Tuning a minibinder against a Gnk2-homologous domain

Our target is a Gnk2-homologous domain-containing protein from the cucumber family, Cucurbitaceae. Its site combines exposed strands, a loop near the start of the chain and a short stretch of helix. Facing it is a 63-residue minibinder.

Target sequence: MKLSKSTTFITLQCFFLISPLAFGDDIITDSSFLFHICSSFDNYTSNSPYASNLNQALDQLISNSPPSGFGLSSVRKDDDLQNQVNGLALCRGDVSSADCKNCVATASQEIQERCPNRKGAAIWYDFCLLKYSNTKFFGKIDNRNKFYMWNLQERDDEPEVFNKQVKRLLISLSEKVEGTKNLYVIGEVEMRTKGMEKLYGLVQCSRDLSSNACKKCLQIAIGELPNCCNDKIGGRVVGGSCNFRYELYPIVDAQK

Starting binder: MRRRYLIAINNIDDDDGRTVEVLVIIRYDDDGGRRRERRARVRLPSSPGRFTASEVERAALAQ

Structure prediction before any mutation:
Amino acid sequence: MKLSKSTTFITLQCFFLISPLAFGDDIITDSSFLFHICSSFDNYTSNSPYASNLNQALDQLISNSPPSGFGLSSVRKDDDLQNQVNGLALCRGDVSSADCKNCVATASQEIQERCPNRKGAAIWYDFCLLKYSNTKFFGKIDNRNKFYMWNLQERDDEPEVFNKQVKRLLISLSEKVEGTKNLYVIGEVEMRTKGMEKLYGLVQCSRDLSSNACKKCLQIAIGELPNCCNDKIGGRVVGGSCNFRYELYPIVDAQK
Amino acid sequence: MRRRYLIAINNIDDDDGRTVEVLVIIRYDDDGGRRRERRARVRLPSSPGRFTASEVERAALAQ
Repeated sequence: MKLSKSTTFITLQCFFLISPLAFGDDIITDSSFLFHICSSFDNYTSNSPYASNLNQALDQLISNSPPSGFGLSSVRKDDDLQNQVNGLALCRGDVSSADCKNCVATASQEIQERCPNRKGAAIWYDFCLLKYSNTKFFGKIDNRNKFYMWNLQERDDEPEVFNKQVKRLLISLSEKVEGTKNLYVIGEVEMRTKGMEKLYGLVQCSRDLSSNACKKCLQIAIGELPNCCNDKIGGRVVGGSCNFRYELYPIVDAQK
Repeated sequence: MRRRYLIAINNIDDDDGRTVEVLVIIRYDDDGGRRRERRARVRLPSSPGRFTASEVERAALAQ
């Protein structure tokens, strides 16, 4: 922190209040939860055909996604297209089948509690993404359901060089995705700064996308680096079809 | 090394065409090792360039 003693002098008392307010802040009981988005347009009624189809679609995802880390579901009764529910679950590429199942099961319960009676919603955890909609979204890049995360700590040494290294790593990973079956790539580079620092990256797409669509999705997300993440020592752009992450520490824990 | 993170979402609620409301969530580990969060809603100008991380941080911390 540096100072701040210019403009932050005016906010010094506010800073002290923020620090004591840490005692009043909410305690997170599930630290793997990231975020959720509810559709604001359409609701369904309890005990409706849509409600029944949604429960079936989510149960199918809990069953069919853990073996490969990815699953799709579409549920309707006969030709009742207006009540069709379409769902998708994706686990991070390094996650075991057991952890994937636990994440998707938790997500299935939480998405209904956090987005009651909505015909569409998305929820993200460190280990998985779950989403559903009354529209058939499979294969289409989802740029509407997205959020950003960045580390509050900034790079203090040559941030312009650091930002270019982040972009270069993430672009390199996004280009390798076409050579993978899981649309998931991790990598690292050594940064030639004072001390031997490593920069770690992760990119992943949901597997309803073609390899070409996945690359496009990631390129769009990487293009947002100047807004979300410049000068920050860690960041993520998390969307409904693809995401990236960079950190100065390993993202994938070998013990997991 | 699990650091403080800020989560920001573009256009989460009503938009009057000149501003956007952004939900900001700050997550951190307290001195007892418990994970905590603070939520804030900040209103920022709606523009083609979108907000930047620095603008969102400044608005959220000013509350």

The structures and binding effects that follow, however plausible, are computed rather than measured. Each candidate is built on the best design so far, the baseline, and compared with it. Mutations are always in the binder, and target residues are called out as such.

We begin with R3Q/Y5W/I9S/F51T. On the binder's first strand, Y5 lies against target M149, W150 and N151 and hydrogen-bonds to target E247 and Y249, while I9 rests on target F35. In the loops, R3 has no steady partner and F51 grazes target N227. This candidate is predicted to match the baseline, which stays. In a shifted pose, W5 trades the tyrosine's hydrogen bonds for broader packing, Q3 bonds to target Y249, S9 reaches the backbone of target K146, and T51 sits free. Gains and losses may simply cancel.

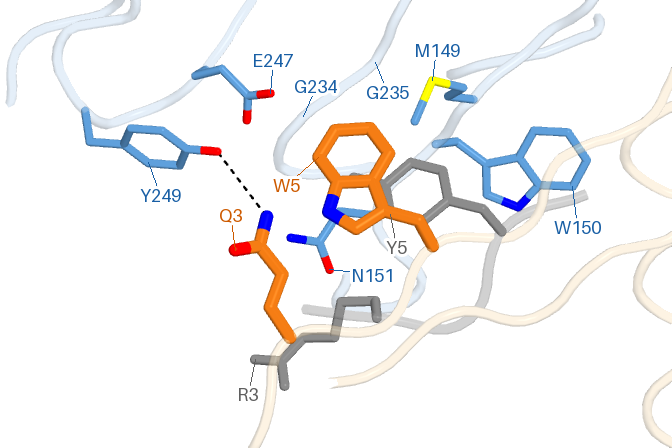
Y5W and R3Q near target M149, W150, N151, E247 and Y249, with old side chains gray, new ones orange and target residues blue. Throughout, dashed lines are the polar contacts of just the one model drawn; the discussion ignores those that don't recur across predictions.

Next comes R38W/A53W. R38, on the third strand, forms a salt bridge with target D25. A53, in the helix, sits against target W150 and shares a backbone hydrogen bond with target N227. With these mutations, the complex is predicted to form less readily, and we keep the baseline. No reliable pose emerges, so crowding at 53 and the lost charge at 38 are only suspects.

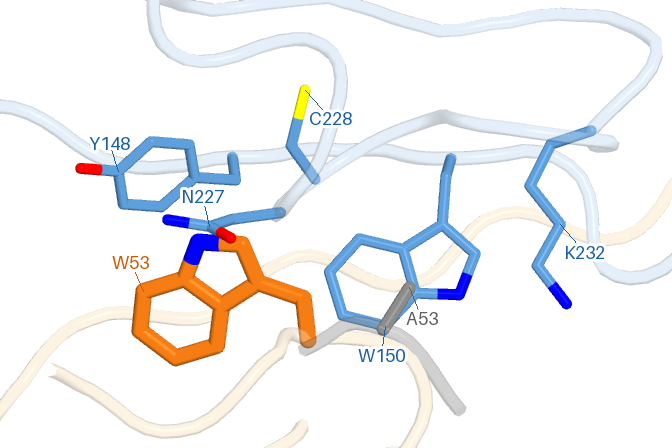
A53W laid onto the earlier design's pose, among target Y148, W150, N227, C228 and K232.

Consider M1Q/A8Y/Y28F/F51K. A8 pairs its backbone with target Y148 and touches target W150, and Y28 hydrogen-bonds to target D25. M1 and F51 only brush target Y249 and N227, respectively. If these mutations were made, the expected binding would be compromised, so we leave them behind. The binder cannot be placed with confidence. Tyrosine may be too large at 8, or the hydroxyl at 28 may be missed.

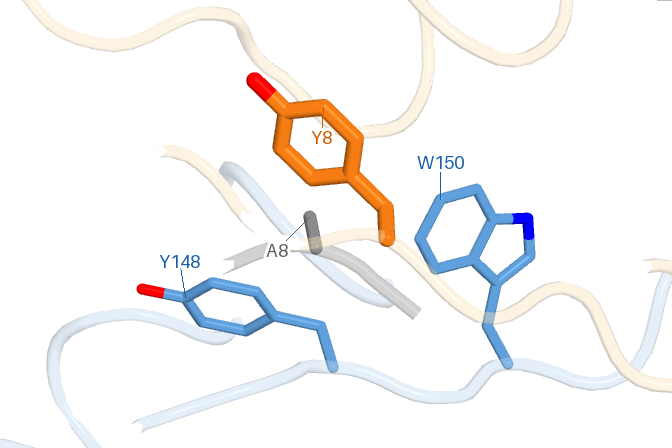
A8Y beside target Y148 and W150.

A53L/E57D changes the helix. Like A53, E57 meets target W150, in its case through a hydrogen bond, and it also forms a salt bridge with target K232. This variant is predicted to be a worse binder than the baseline and is dropped. Again the pose is uncertain. Leucine could overfill the alanine's space, and the shorter aspartate could fall short of its partners.

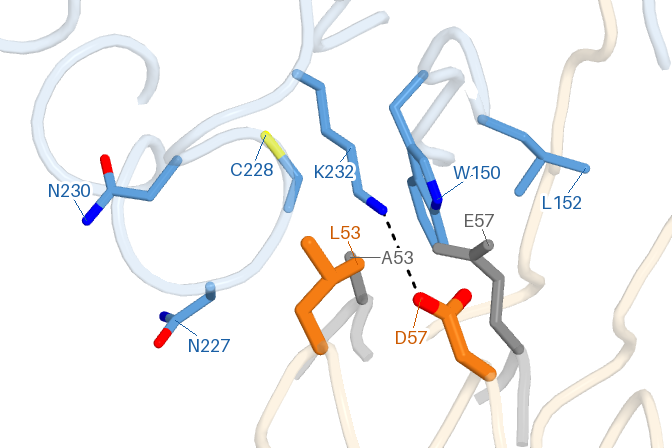
A53L and E57D near target W150, L152, N227 and K232.

Now take R4V/I7L/A8V/R38K. R4 pairs its backbone with target L152, I7 lies on target F147 and M149, and A8 and R38 hold target Y148 and D25. Relative to the baseline, predicted binding persists unchanged, and nothing is adopted. L7 takes over the backbone pairing of A8, V8 meets target F35, and V4 meets target M149, as though the strand has slid by one residue. K38 touches target D25 without a salt bridge.

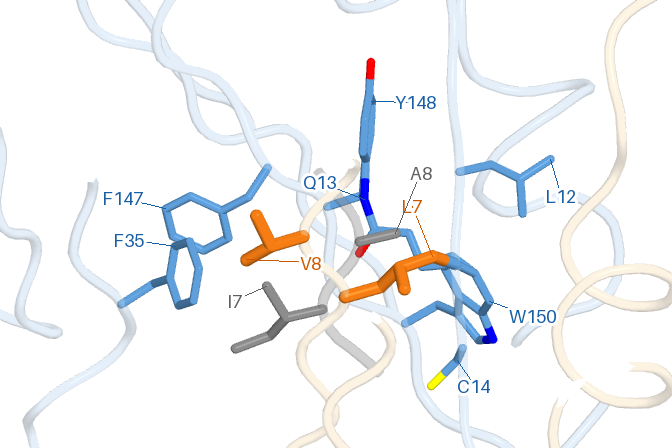
I7L and A8V near target F35, F147, Y148 and W150.

In L23I/R38I, we alter L23, which rests on target F35 from the second strand, along with R38, the partner of target D25. In terms of predicted binding, this is a step backward, and the baseline stands. There is no trustworthy pose to inspect. Isoleucine cannot form a salt bridge, though the altered branching at 23 could also matter.

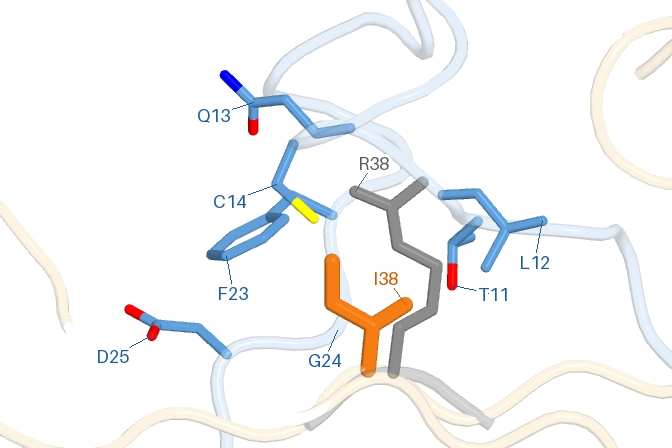
R38I near target F23, G24 and D25.

That brings us to Y5W/L6M/I9R/A53S. Y5 covers target M149 through N151, L6 pairs with target W150 and touches target L152, I9 lies on target F35, and A53 meets target W150 and N227. This binder is predicted to outperform the baseline by a wide margin, and it becomes the new baseline.

The pose shifts. W5 and M6 preserve the packing along the strand. R9 lies across target F35 and I37 and hydrogen-bonds to the backbone of target R144, while S53 adds a bond to the backbone of target C228. Elsewhere, binder D13 gains a salt bridge with target R144, and binder F51 settles on target Y148. Arginine plausibly offers a greasy stem with a polar tip, and serine a hydrogen bond with little bulk, but no single mutation can take the credit.

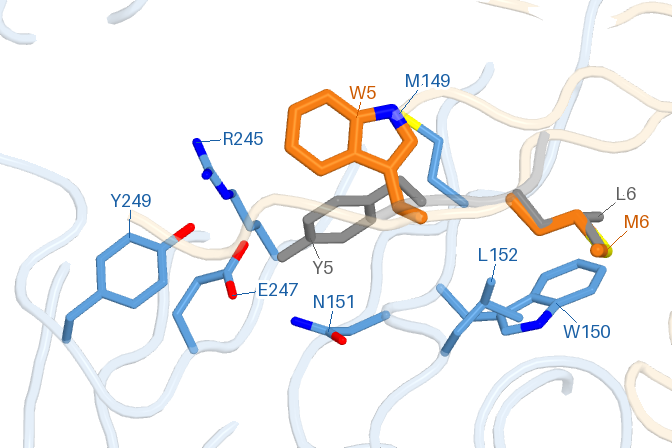
Y5W and L6M near target M149, W150, N151, L152, E247 and Y249.

R36E/R38Q alters the third strand, where R36 leans on target D26 and I27, and R38 on target L21 and D25. After these mutations, the modelled complex forms less readily, so neither is kept. In a shifted pose, E36 hardly reaches target D26, and Q38 hydrogen-bonds to target D25 while binder Y28 stops doing so. Losing positive charge and adding negative charge probably suits this acidic loop poorly.

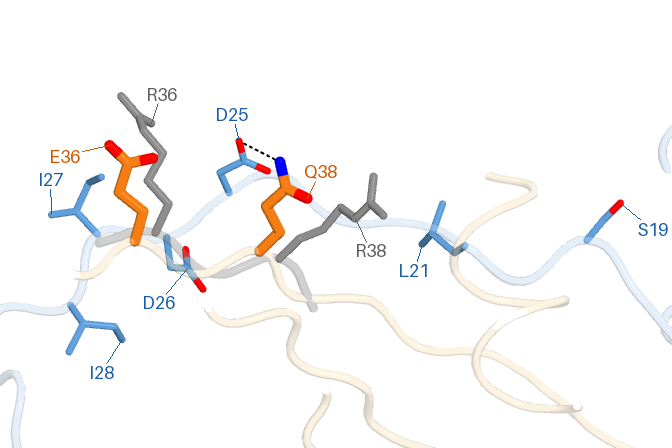
R36E and R38Q near target L21, D25, D26, I27 and I28.

N10I changes a first-strand residue that only skims target Y148. With this mutation, predicted binding is improved, and we carry it forward. I10 now sits against the tyrosine, and binder R9, G49 and F51 gain hydrogen bonds to target K146 or N227. Isoleucine favors strands and offers the ring a nonpolar surface, which likely steadies this region.

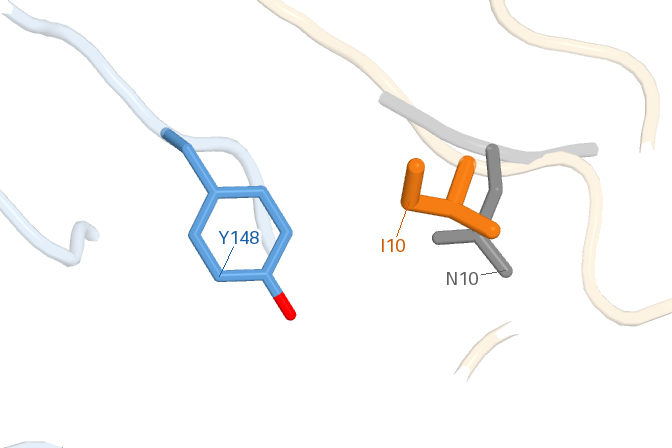
N10I beside target Y148.

We turn to I25V/G49M. I25 rests on target F35, and G49, in a loop, makes a backbone hydrogen bond to target N227. The variant is computed to be a worse binder than the baseline and is set aside. M49 retains its bond, but binder F51 loses its own to that residue, and V25 scarcely reaches target F35. Valine may be too short, although the glycine's flexibility could matter too.

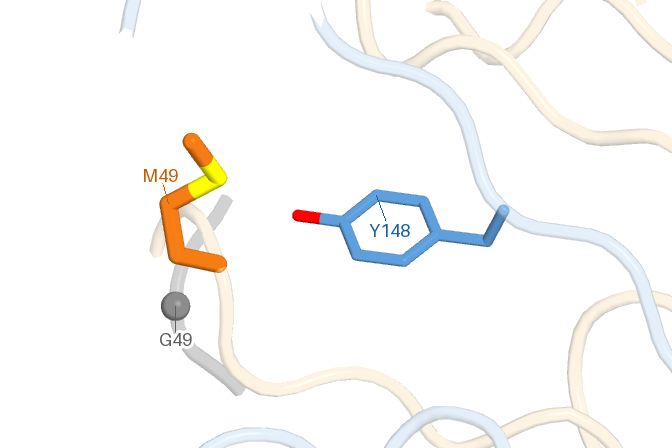
G49M near target Y148.

R27L replaces a second-strand arginine that lies against target I28 and L34 and hydrogen-bonds to the backbone of target F33 and L34. Relative to the baseline, predicted binding deteriorates, and the arginine stays. L27 makes only glancing contact with target I28. Despite the hydrophobic neighbors, this spot seems to need a long side chain that donates hydrogen bonds.

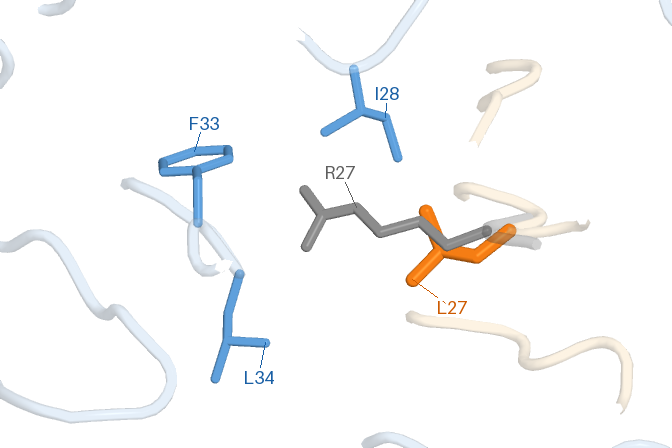
R27L beside target I28, F33 and L34.

On the same strand is V24A/I26Y. V24 has no steady target contact, and I26 just brushes target L152. For predicted binding, this is an improvement, and it becomes our baseline. Y26 now lies against target L152, while binder M6 lets go of it and binder R27 releases target L34. The ring's longer reach may help, but A24, though still away from the target, could contribute by making room within the binder.

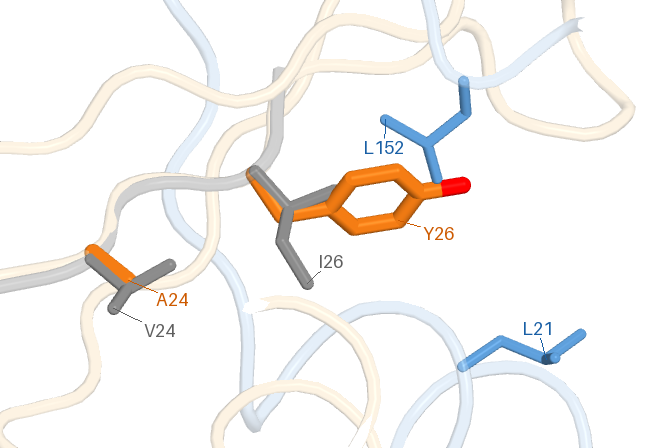
I26Y and V24A with target L21 and L152.

R41E reverses the charge of a third-strand residue with no steady target contact. This binder is predicted to underperform the baseline severely, so we retain R41. E41 has no target partner either, yet the pose moves, binder R9 loses its bond to target K146, and binder D13 loses its salt bridge. Local contacts do not explain this. An effect on the fold or overall charge is possible.

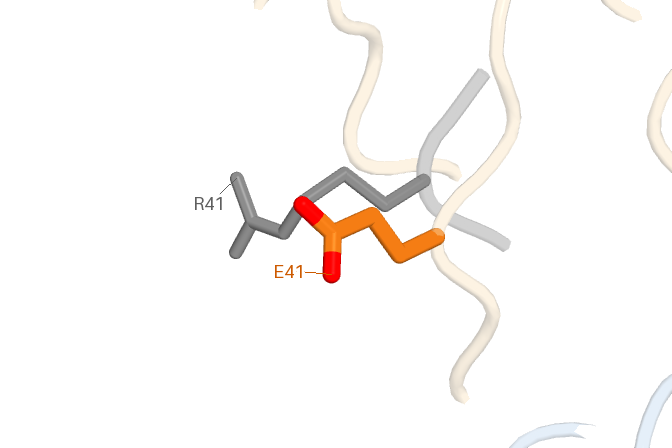
R41E, with no target residue close enough to be drawn.

R38K keeps the positive charge of the arginine that forms a salt bridge with target D25. With this mutation, the complex is expected to form less readily, and the baseline holds. K38 still touches the aspartate, but the bridge is gone. Arginine's broad, forked tip probably engages it better. Lysine came without a net penalty earlier, but alongside other mutations and in a different pose.

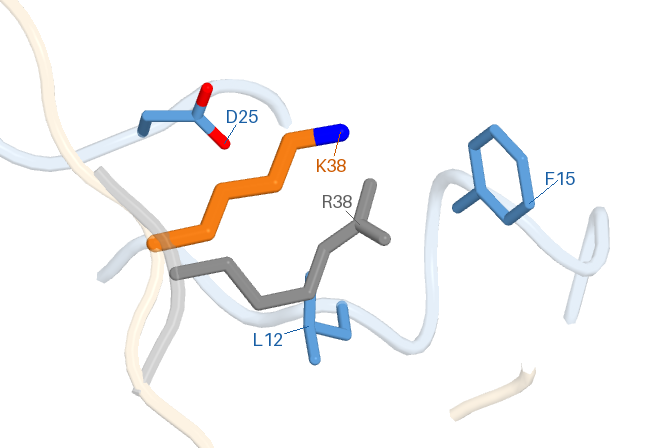
R38K near target L12, F15 and D25.

Then we have D13A/E37D/R38Y/G49Q. D13 and R38 form salt bridges with target R144 and D25, while E37 and G49 make backbone bonds to target D26 and N227. If these mutations were made, binding is predicted to be badly compromised, and we pass them over. The pose shifts and the backbone bonds survive, but A13 touches nothing steadily and Y38 only grazes target F23 and G24. The lost salt bridges are the likeliest cause.

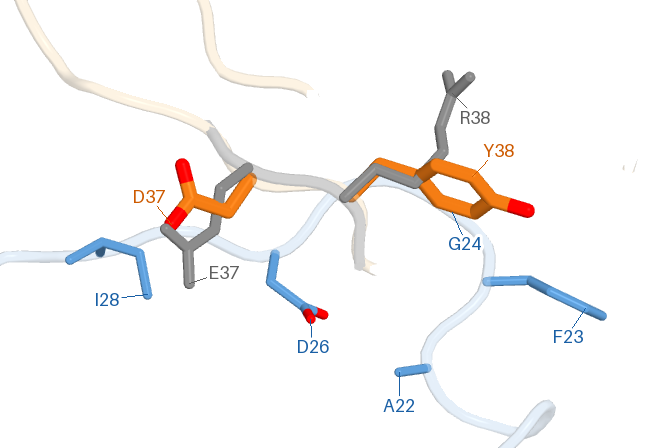
E37D and R38Y near target F23, G24, D26 and I28, with the old binder laid onto the new pose.

In I7V/D15P, I7 lies among target F35, F147 and M149, and D15 is in a loop with no steady target contact. The variant is predicted to be about as good a binder as the baseline, which remains in place. V7 keeps the same partners and P15 gains none, suggesting that a slightly smaller hydrophobic residue suffices at 7.

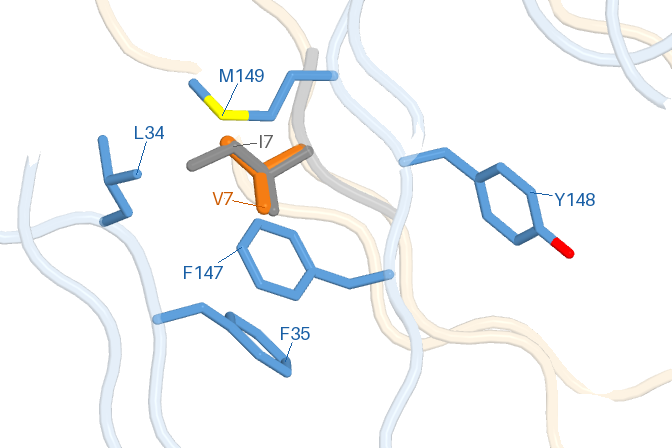
I7V among target F35, F147 and M149.

Take M6W/I7V/I25K/E37P. M6 and E37 pair their backbones with target W150 and D26, while I7 and I25 both touch target F35. Relative to the baseline, predicted binding deteriorates sharply, and the candidate is discarded. No dependable pose is found. Since I7V was tolerated before, suspicion falls on bulk at 6, charge at 25, and a proline at 37 that cannot donate a backbone hydrogen bond.

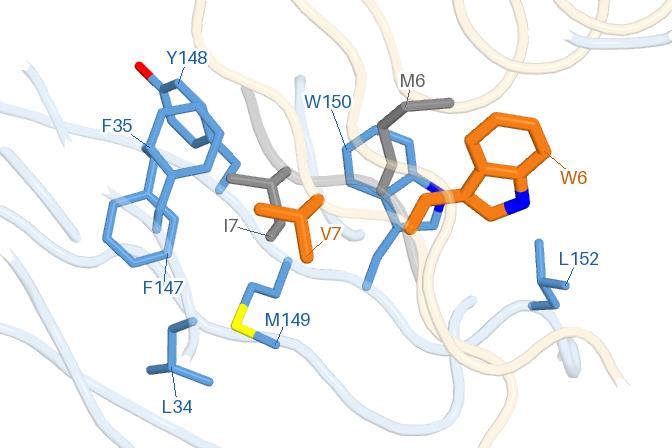
I7V and M6W near target F35, F147, M149, W150 and L152.

The best design overall therefore carries Y5W/L6M/I9R/N10I/V24A/I26Y/A53S. It has a confidently modelled interface and is predicted to bind far better than the start.

Final binder: MRRRWMIARINIDDDDGRTVEVLAIYRYDDDGGRRRERRARVRLPSSPGRFTSSEVERAALAQ

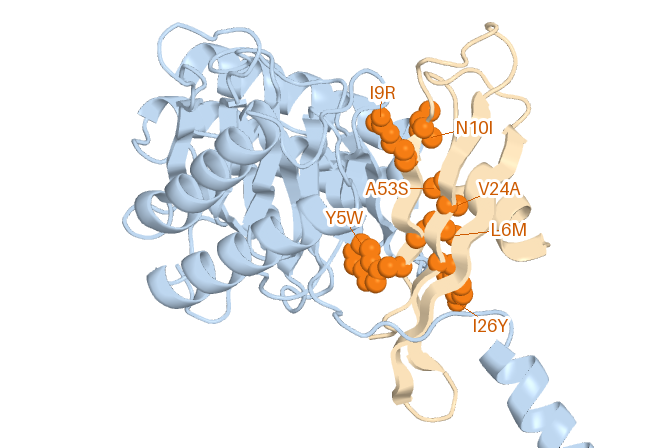
The final complex, with the target pale blue, the binder pale orange and side chains that differ from the start as orange spheres.

So what does this target want? The predictions favor a binder strand paired with target Y148 through L152 by the backbones of binder positions 4, 6 and 8. Around it they favor hydrophobic side chains: an aromatic at 5, isoleucine or valine at 7, isoleucine at 10 against target Y148, and L23 and I25 over target F35. Binder Y26 against target L152, R9 reaching the target backbone and a small serine at 53 also belong to the favored design, though each arrived with other mutations.

At the edges, the predictions favor long arginines at binder 27 and 38, for the target backbone and target D25, and they retain binder D13 and E57 opposite target R144 and K232. They argue against glutamate at 41, even though that position has no steady target contact. More tentatively, since these mutations came in groups, they discourage bulk at 53, large aromatics at 6 and 8, a shorter or charged residue at 25, added negative charge at 36, and proline where the third strand pairs with the target.